Minibinder variants against the response regulator VicR

The target is VicR, an OmpR-family response regulator of a two-component system.

Target sequence: MKILIVEDDGAIVELVSLCLRVSWPDSRIVFTGLAQEGIELADKENPDLIILDLGLPDKSGLEMLKEVRAHSSVPVIILTVRDEESDVVRGLELGADDYITKPFRQMEFVSRAKALLRRQRAGDSGSPISLGQFHFSASRRQITCGEQSVKLTTTEGKMLYCLAQNMGKPVSHNDLSMSIWGEIPADAANSIRVHMRNLRQKLGAIGMQGSIMTKSGTGYLIKK

Starting binder: MSYVERIRELVKNAKGKDPEEVFREYIEIMDEMIASGQPQEEYEKGREIYDDYWIKAWEEYLKQ

Predicted complex (target, then binder):
């Protein structure tokens, strides 16, 4: 397993690396302090997870995220400081799977990384889920209909899986949070709203407009 | 000694130790707690004690 850390503060790289080594002792950690080199390493190294700080000296981590997302659905966790709420929303809109505020709790970081790394592997028994004329592969994080297809981020895939398992029934923000992260973050509802908007846009692009309904005060559901 | 008390002792004695070893010991204690079927409240107490220690240690480390 390979993890890319894009962070210019060496002390933070050490703290993140410590969490990863204890939790995944056989992992290989690659790191850089520069967004441009991070883009190159994301392609060259094919990491299983990217830890991305937004405040990089050469260019914004949001620009790196945008370039990575043009070609990859690799799990991305943003590291952020608490005072830049607008950058968090923009990072999630650009397709980051999650964010963690600095300073971070070790088990919170490990739990969120573990949730994103926990997926069905290629060749497992995960059959596509039928959603009318559409087929959702949770393991490939992909929806197909005929020749049309769309890739999902890990978070979008987990969200759709949870909704599909409860087809026709509302799923609360708390249940979605537990399915995605294994916990309920303080701003879970805001994060879910951003991910849901991205998911809806992708579903609309392949002809699934209006398939996910918001149930005010309750949560979300996917129609049969 | 309760699992929560073992965590208090771990963080009390953490200064000067390798942070990686402290974290590994913490995980071992928490894994034992889960395996023993302790109430969720005990797990949460232990986690809170360790998280408070870690945040303070991180803040001190970054200030240097």
């Amino acid at each position: 397993m390979k993890i890319l850390i894009v962070e210019d503060d060496g002390a933070i790289v050490e703290l993140v690396s410590l969490c990863l080594r204890v939790s995944w002792p056989d992992s290989r950690i690659v790191f850089t302090g520069l967004a441009q080199e991070g883009i190159e390493l994301a392609d060259k190294e094919n990491p299983d997870l990217i830890i991305l700080d937004l405040g990089l000296p050469d260019k914004s981590g949001l620009e790196m995220l945008k370039e990575v997302r043009a070609h990859s659905s690799v799990p991305v966790i943003i590291l952020t400081v608490r005072d830049e709420e607008s950058d968090v929303v923009r990072g999630l809109e650009l397709g980051a799977d999650d964010y963690i505020t600095k300073p971070f709790r070790q088990m919170e970081f490990v739990s969120r990384a573990k949730a994103l790394l926990r997926r069905q592997r290629a060749g497992d028994s995960g059959s596509p889920i039928s959603l009318g004329q559409f087929h959702f592969s949770a393991s490939r994080r992909q929806i197909t209909c005929g020749e049309q297809s769309v890739k999902l981020t890990t978070t979008e895939g987990k969200m759709l899986y949870c909704l599909a398992q409860n087809m026709g029934k509302p799923v609360s923000h708390n249940d979605l949070s537990m399915s995605i992260w294994g916990e309920i973050p303080a701003d879970a509802a805001n994060s879910i709203r951003v991910h849901m908007r991205n998911l809806r846009q992708k579903l609309g692009a392949i002809g699934m407009q209006g398939s996910i309904m918001t149930k005010s005060g309750t949560g979300y559901l996917i129609k049969k | 000694m309760s699992y929560v008390e073992r965590i208090r002792e771990l963080v009390k004695n953490a200064k000067g130790k390798d942070p990686e070893e402290v974290f590994r010991e913490y995980i071992e204690i928490m894994d034992e707690m889960i395996a023993s079927g302790q109430p969720q409240e005990e797990y949460e107490k232990g986690r809170e004690i360790y998280d408070d220690y870690w945040i303070k240690a991180w803040e001190e480390y970054l200030k240097q």

All structures and effects on binding are computed predictions, not measurements.

The first variant changes Y to A at position 26, in the binder's second helix, where Y26 packs on target M107. Predicted binding is improved, and this becomes the current lead. A26 only grazes M107, but binder M30 and R47 now pack against it, and R47 forms a salt bridge with target E183. Removing the ring may let these neighbors settle closer.

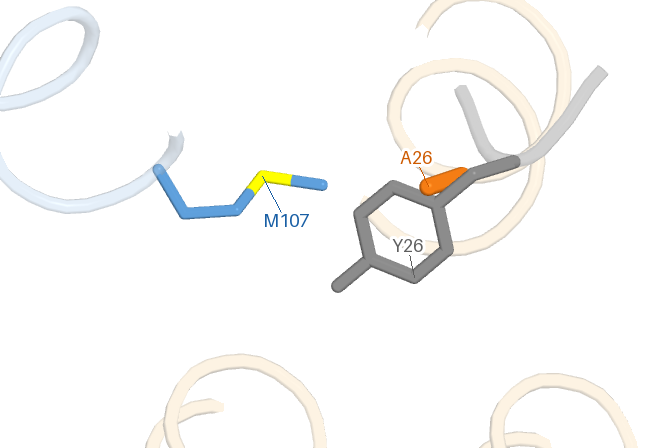
Y to A at position 26 near target M107, with the old side chain gray, the new one orange and target residues blue. Dashes in these pictures mark polar contacts in a single prediction; the description keeps to bonds found in a majority of the models.

Next come S to A at position 36, which has no stable target contact, and D to N at position 51. In the third helix, D51 packs on target R105 and M107 and hydrogen bonds to the backbone of Q106, M107 and E108. Predicted affinity is lower than the current lead's. A36 stays off the target, and N51 keeps only the R105 packing. The lost hydrogen bonds are a plausible cause, though the edits are not separated here.

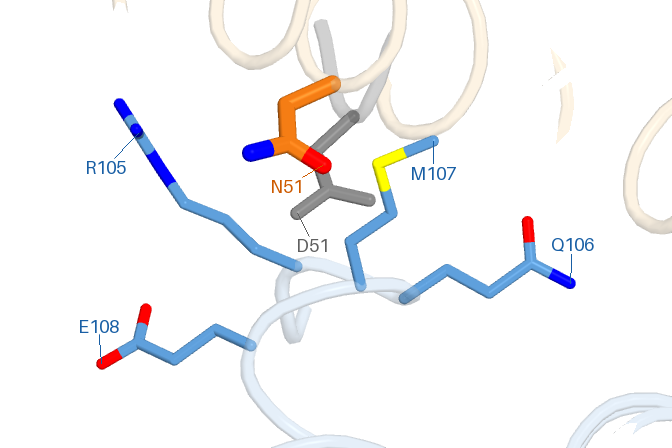
D to N at position 51, with target R105, Q106, M107 and E108.

Another variant combines R to K at position 47 with W to Y at position 58. R47 touches target M107 and pairs with E183, while W58 rests on target A11 and L15. It outperforms the current lead in silico, and both edits carry forward. K47 keeps the arginine's contacts, and Y58 keeps L15 only. The contacts do not explain the gain.

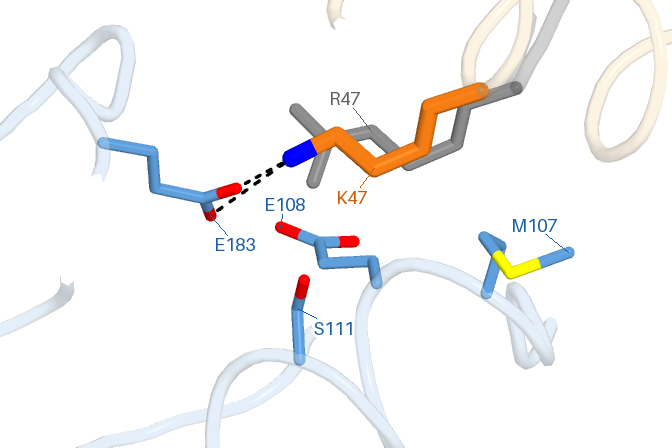
R to K at position 47, with target M107, E108, S111 and E183.

D to N at position 51 returns, now with D to E at position 52. D51 holds the target backbone, and D52 forms a salt bridge with target R105. Predicted binding is sharply reduced, so neither edit is kept. N51 touches R105 and hydrogen bonds to E108 but loses the backbone bonds, while E52 finds no lasting partner. Either loss could contribute.

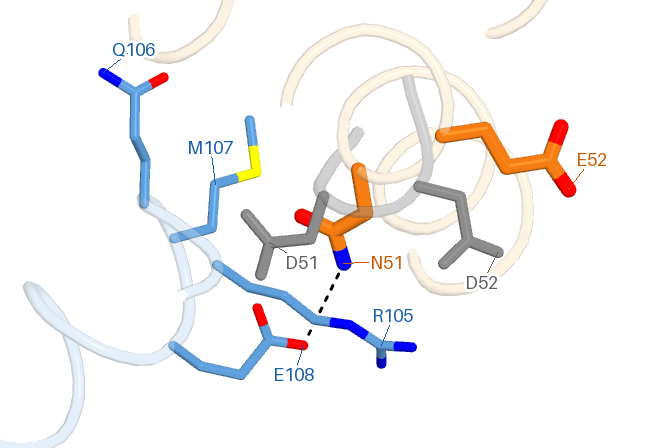
D to N at position 51 and D to E at position 52, with target R105 through E108.

D to N at position 51 is then made alone, replacing the same backbone-bonded aspartate. The predicted effect is strongly negative, and the current lead stands. N51 merely packs on target R105, and binder D52 loses its salt bridge to that residue. Target Q106 through E108 begin a helix, where free backbone NH groups favor a negative charge. A neutral amide probably caps this helix end poorly despite its similar size.

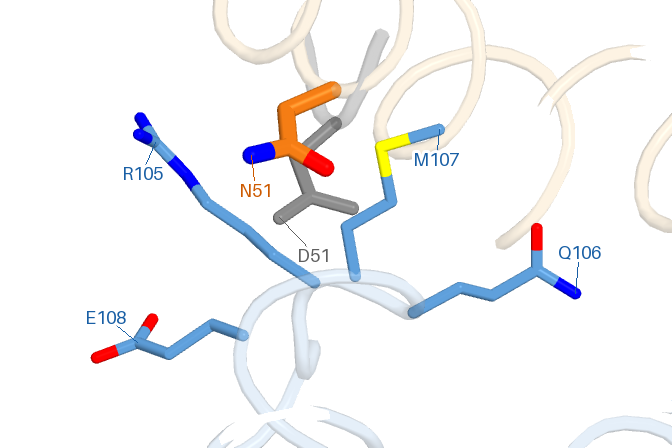
D to N at position 51, with target R105 through E108.

The next edits are S to A at position 36, I to D at position 55 and Y to K at position 61. Of these, only I55 consistently touches the target, at P103 and R105. The variant underperforms in silico and is dropped. D55 forms a salt bridge with R105 but gives up the packing, while A36 and K61 make no stable contact. An exposed charge pair may be a poor substitute for nonpolar contact, although the other edits could matter.

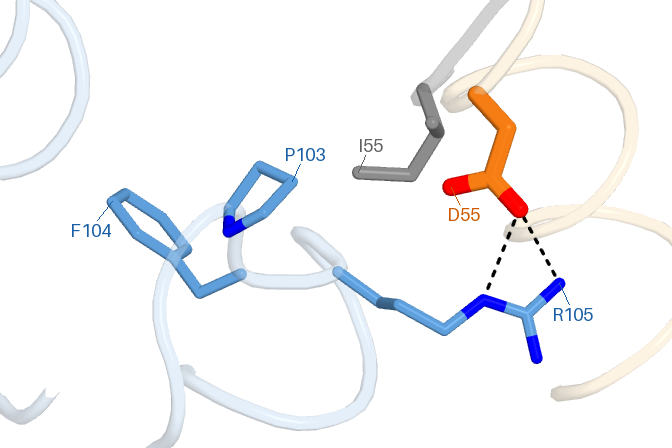
I to D at position 55, with target P103, F104 and R105.

M to L at position 30 alters a second-helix residue lying against target M107. Predicted binding is essentially unchanged, and the current lead keeps its methionine. L30 also packs on M107, suggesting that either nonpolar side chain serves.

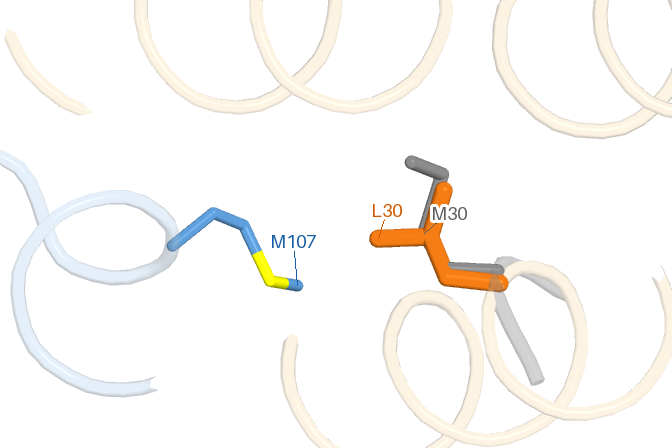
M to L at position 30, with target M107.

R to E at position 24 is paired with Y to W at position 50. R24 touches target V22, and Y50 packs on target Q106 and M107 and hydrogen bonds to Q106. Predicted affinity decreases steeply, leaving the current lead in place. E24 still touches V22, and W50 keeps the hydrogen bond and M107 but loses the Q106 packing. Binder E20 and F23 also lose contact with target V22 and V110, respectively. The larger ring or the charge reversal may disturb the fit.

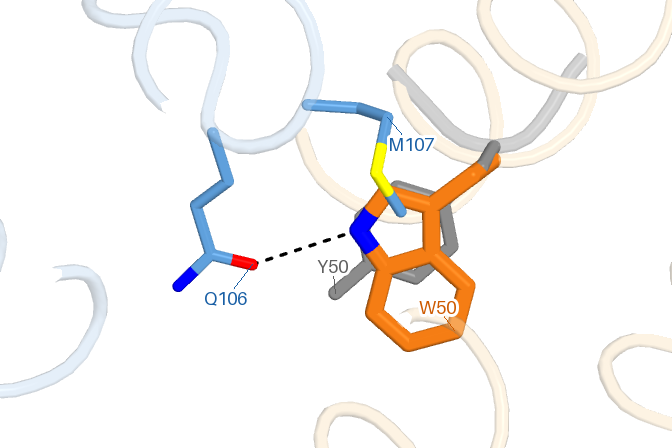
Y to W at position 50, with target Q106 and M107.

Another variant makes F to L at position 23, Y to L at position 43 and E to W at position 44. F23 spans target L18, C19, V22, Q106, M107 and V110. Y43 brushes target S111 and E183, and E44 sits near the like-charged E183. Predicted affinity increases, making this the current lead. L23 retains L18, C19 and V22, while L43 and W44 have no persistent target contact. Binder Q40 now packs on target E183 and hydrogen bonds to the I184 backbone, and binder K47 adds a salt bridge with target E108. Relief of charge repulsion may help, but no edit can be credited individually.

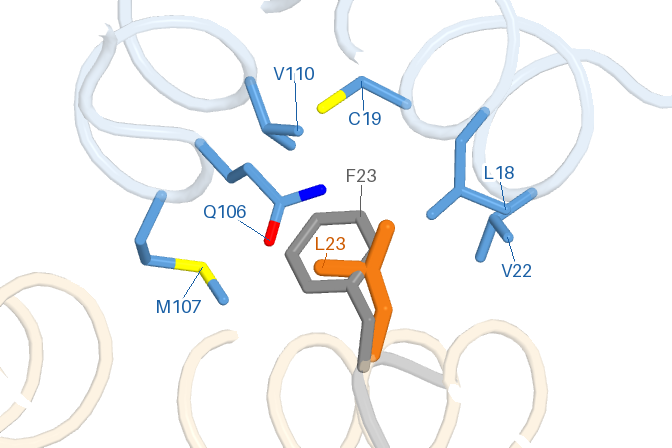
F to L at position 23, with target L18, C19, V22, Q106, M107 and V110.

Q to F at position 40 and D to V at position 51 replace the residues bonded to the target backbone at I184 and at Q106 through E108. The variant underperforms badly in silico and is discarded. No reliable bound arrangement is predicted, so its contacts are unknown. Neither new side chain can hydrogen bond, which may leave both sites unanchored.

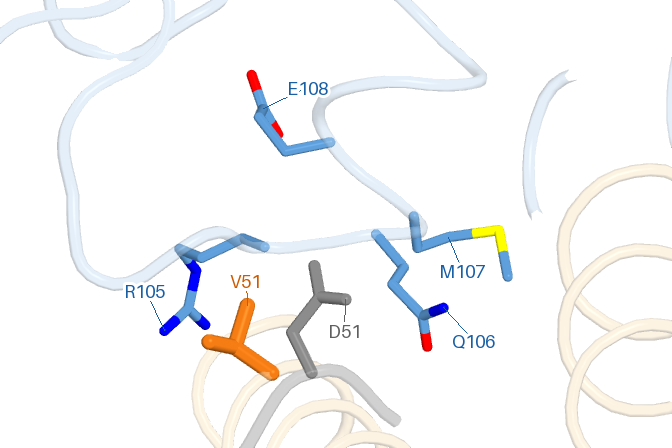
D to V at position 51, with target R105 through E108 and the variant overlaid on the earlier design's pose.

Next are E to R at position 20, D to M at position 31 and W's replacement changed again, Y to L at position 58. E20 touches target L18 and V22, D31 pairs with target K114, and Y58 rests on target A11 and L15. Predicted affinity is much lower, and the current lead is retained. The binder shifts: R20 contacts target A11, E14 and L15, forming a salt bridge with E14, L58 moves to target P103 and F104, and M31 has no stable partner. Binder L23 leaves target C19 and V22. The altered charges may favor a poorer placement, though the smaller L58 could also contribute.

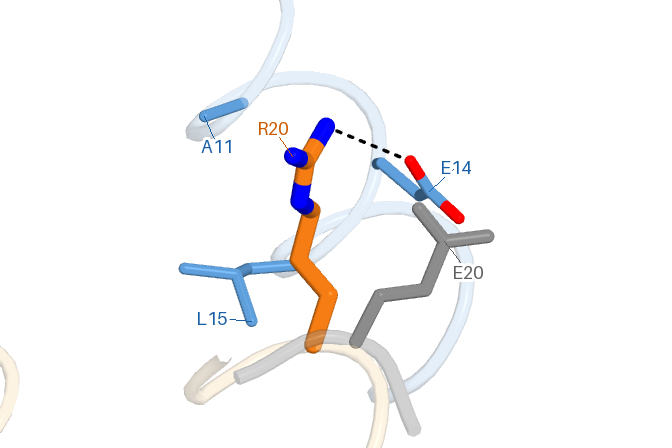
E to R at position 20, with target A11, E14 and L15 and the old binder overlaid on the new pose.

D to N at position 51 is combined with I to D at position 55. In the current lead, D51 forms a salt bridge with target R105 besides its backbone bonds, and I55 packs on target P103 and R105. The predicted effect is negative, and both edits are set aside. N51 only packs on R105, while D55 pairs with it. The new charge apparently cannot replace the lost backbone bonds and packing.

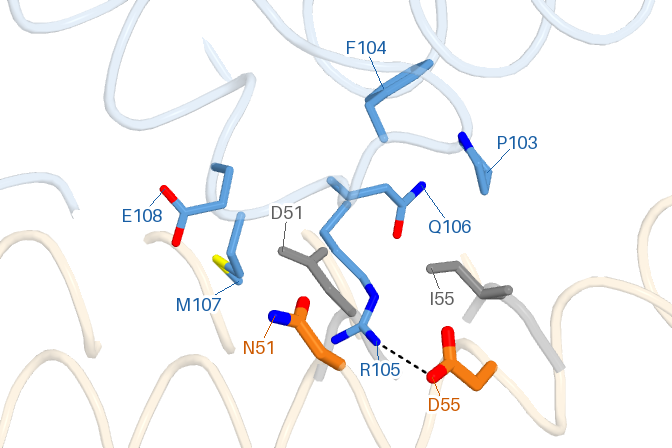
D to N at position 51 and I to D at position 55, with target P103 through E108.

L to F at position 23 comes with Q to P at position 40. L23 touches target L18, C19 and V22, and Q40 engages target E183 and I184. Predicted binding is reduced, so the current lead holds. F23 regains target Q106, M107 and V110, but P40 loses its hold on the target, and the salt bridges from binder K47 to target E108 and binder D51 to target R105 disappear. Proline's inability to donate a hydrogen bond may matter, as may crowding by the ring.

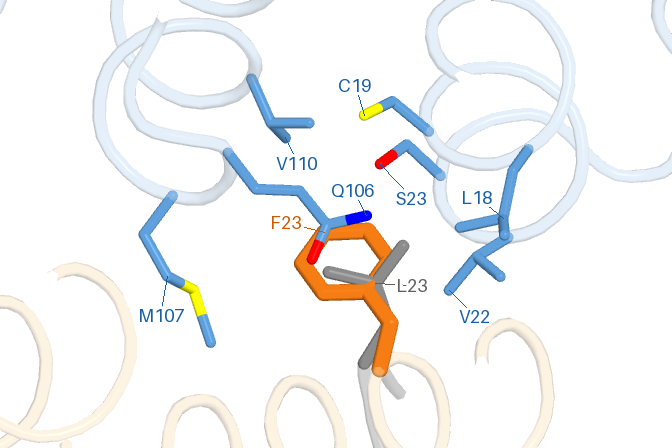
L to F at position 23, with target L18, C19, V22, S23, Q106, M107 and V110.

A further variant has I to V at position 7, L to F at position 23 and D to N at position 51. I7, in the first helix, is off the interface, L23 lies on the patch around target C19, and D51 caps the target helix. Predicted affinity decreases greatly, and nothing carries forward. V7 stays off the target and F23 broadens its contacts, but N51 keeps only the packing on target R105. Binder D52 and I55 also lose R105. Given its earlier effect alone, the edit at position 51 is the likeliest cause.

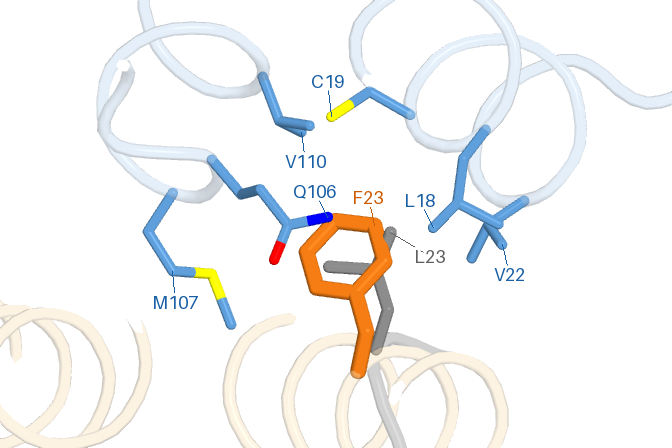
L to F at position 23, with target L18, C19, V22, Q106, M107 and V110.

D to N at position 51 is made alone in the current lead, where D51 binds target R105 and the backbone of Q106 through E108. The predicted effect is again strongly negative, and the aspartate stays. N51 keeps the R105 packing and the M107 backbone bond, but loses the other backbone bonds and the salt bridge. Binder K47 and D52 lose their pairings with target E108 and R105. The charge seems to organize the surrounding network.

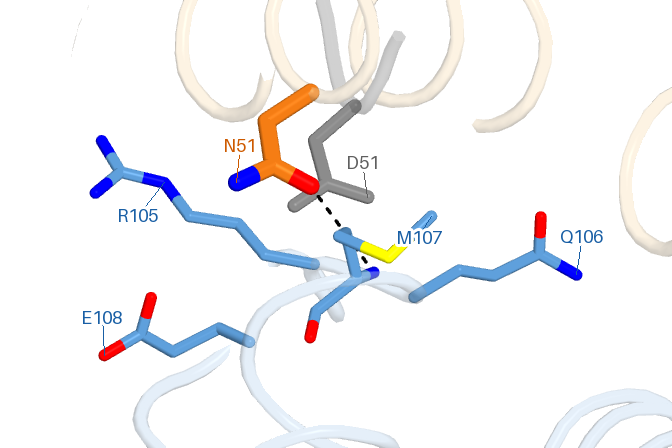
D to N at position 51, with target R105 through E108.

The best design overall is the current lead, with far better predicted binding than the start. It carries L23, A26, L43, W44, K47 and Y58.

Final binder: MSYVERIRELVKNAKGKDPEEVLREAIEIMDEMIASGQPQEELWKGKEIYDDYWIKAYEEYLKQ

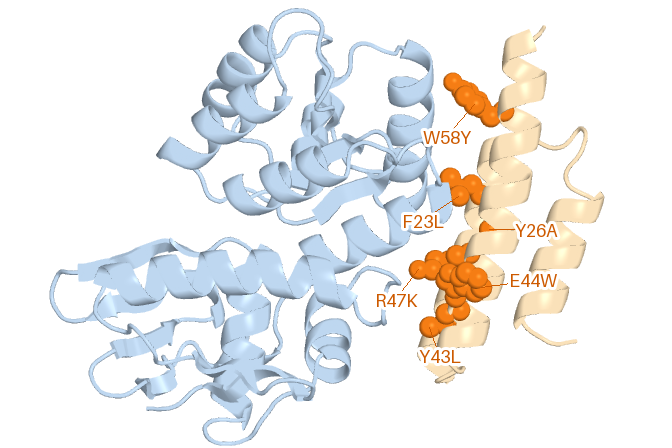
The final complex, with the target pale blue, the binder pale orange and side chains that differ from the start as orange spheres.

The predictions favor, most clearly, aspartate at binder position 51, capping target Q106 through E108 beside R105. Asparagine there is disfavored, and valine appears only in a variant without a reliable pose. Around this anchor, the favored design places binder D52 against target R105, nonpolar I55 on target P103 and R105, and aromatic Y50 and W54 on target Q106. Target M107 takes methionine or leucine at position 30, with alanine preferred over tyrosine at position 26.

Binder L23 and I27 cover the nonpolar patch around target V22, and Y58 covers target A11 and L15. Positive K47 pairs with target E108 and E183, acidic D31 with target K114, and polar Q40 bonds to the target I184 backbone. On the weaker evidence of combined edits, the predictions favor avoiding an acid at position 44 or 55, tryptophan at 50, proline or phenylalanine at 40, and charge reversals at 20 and 24.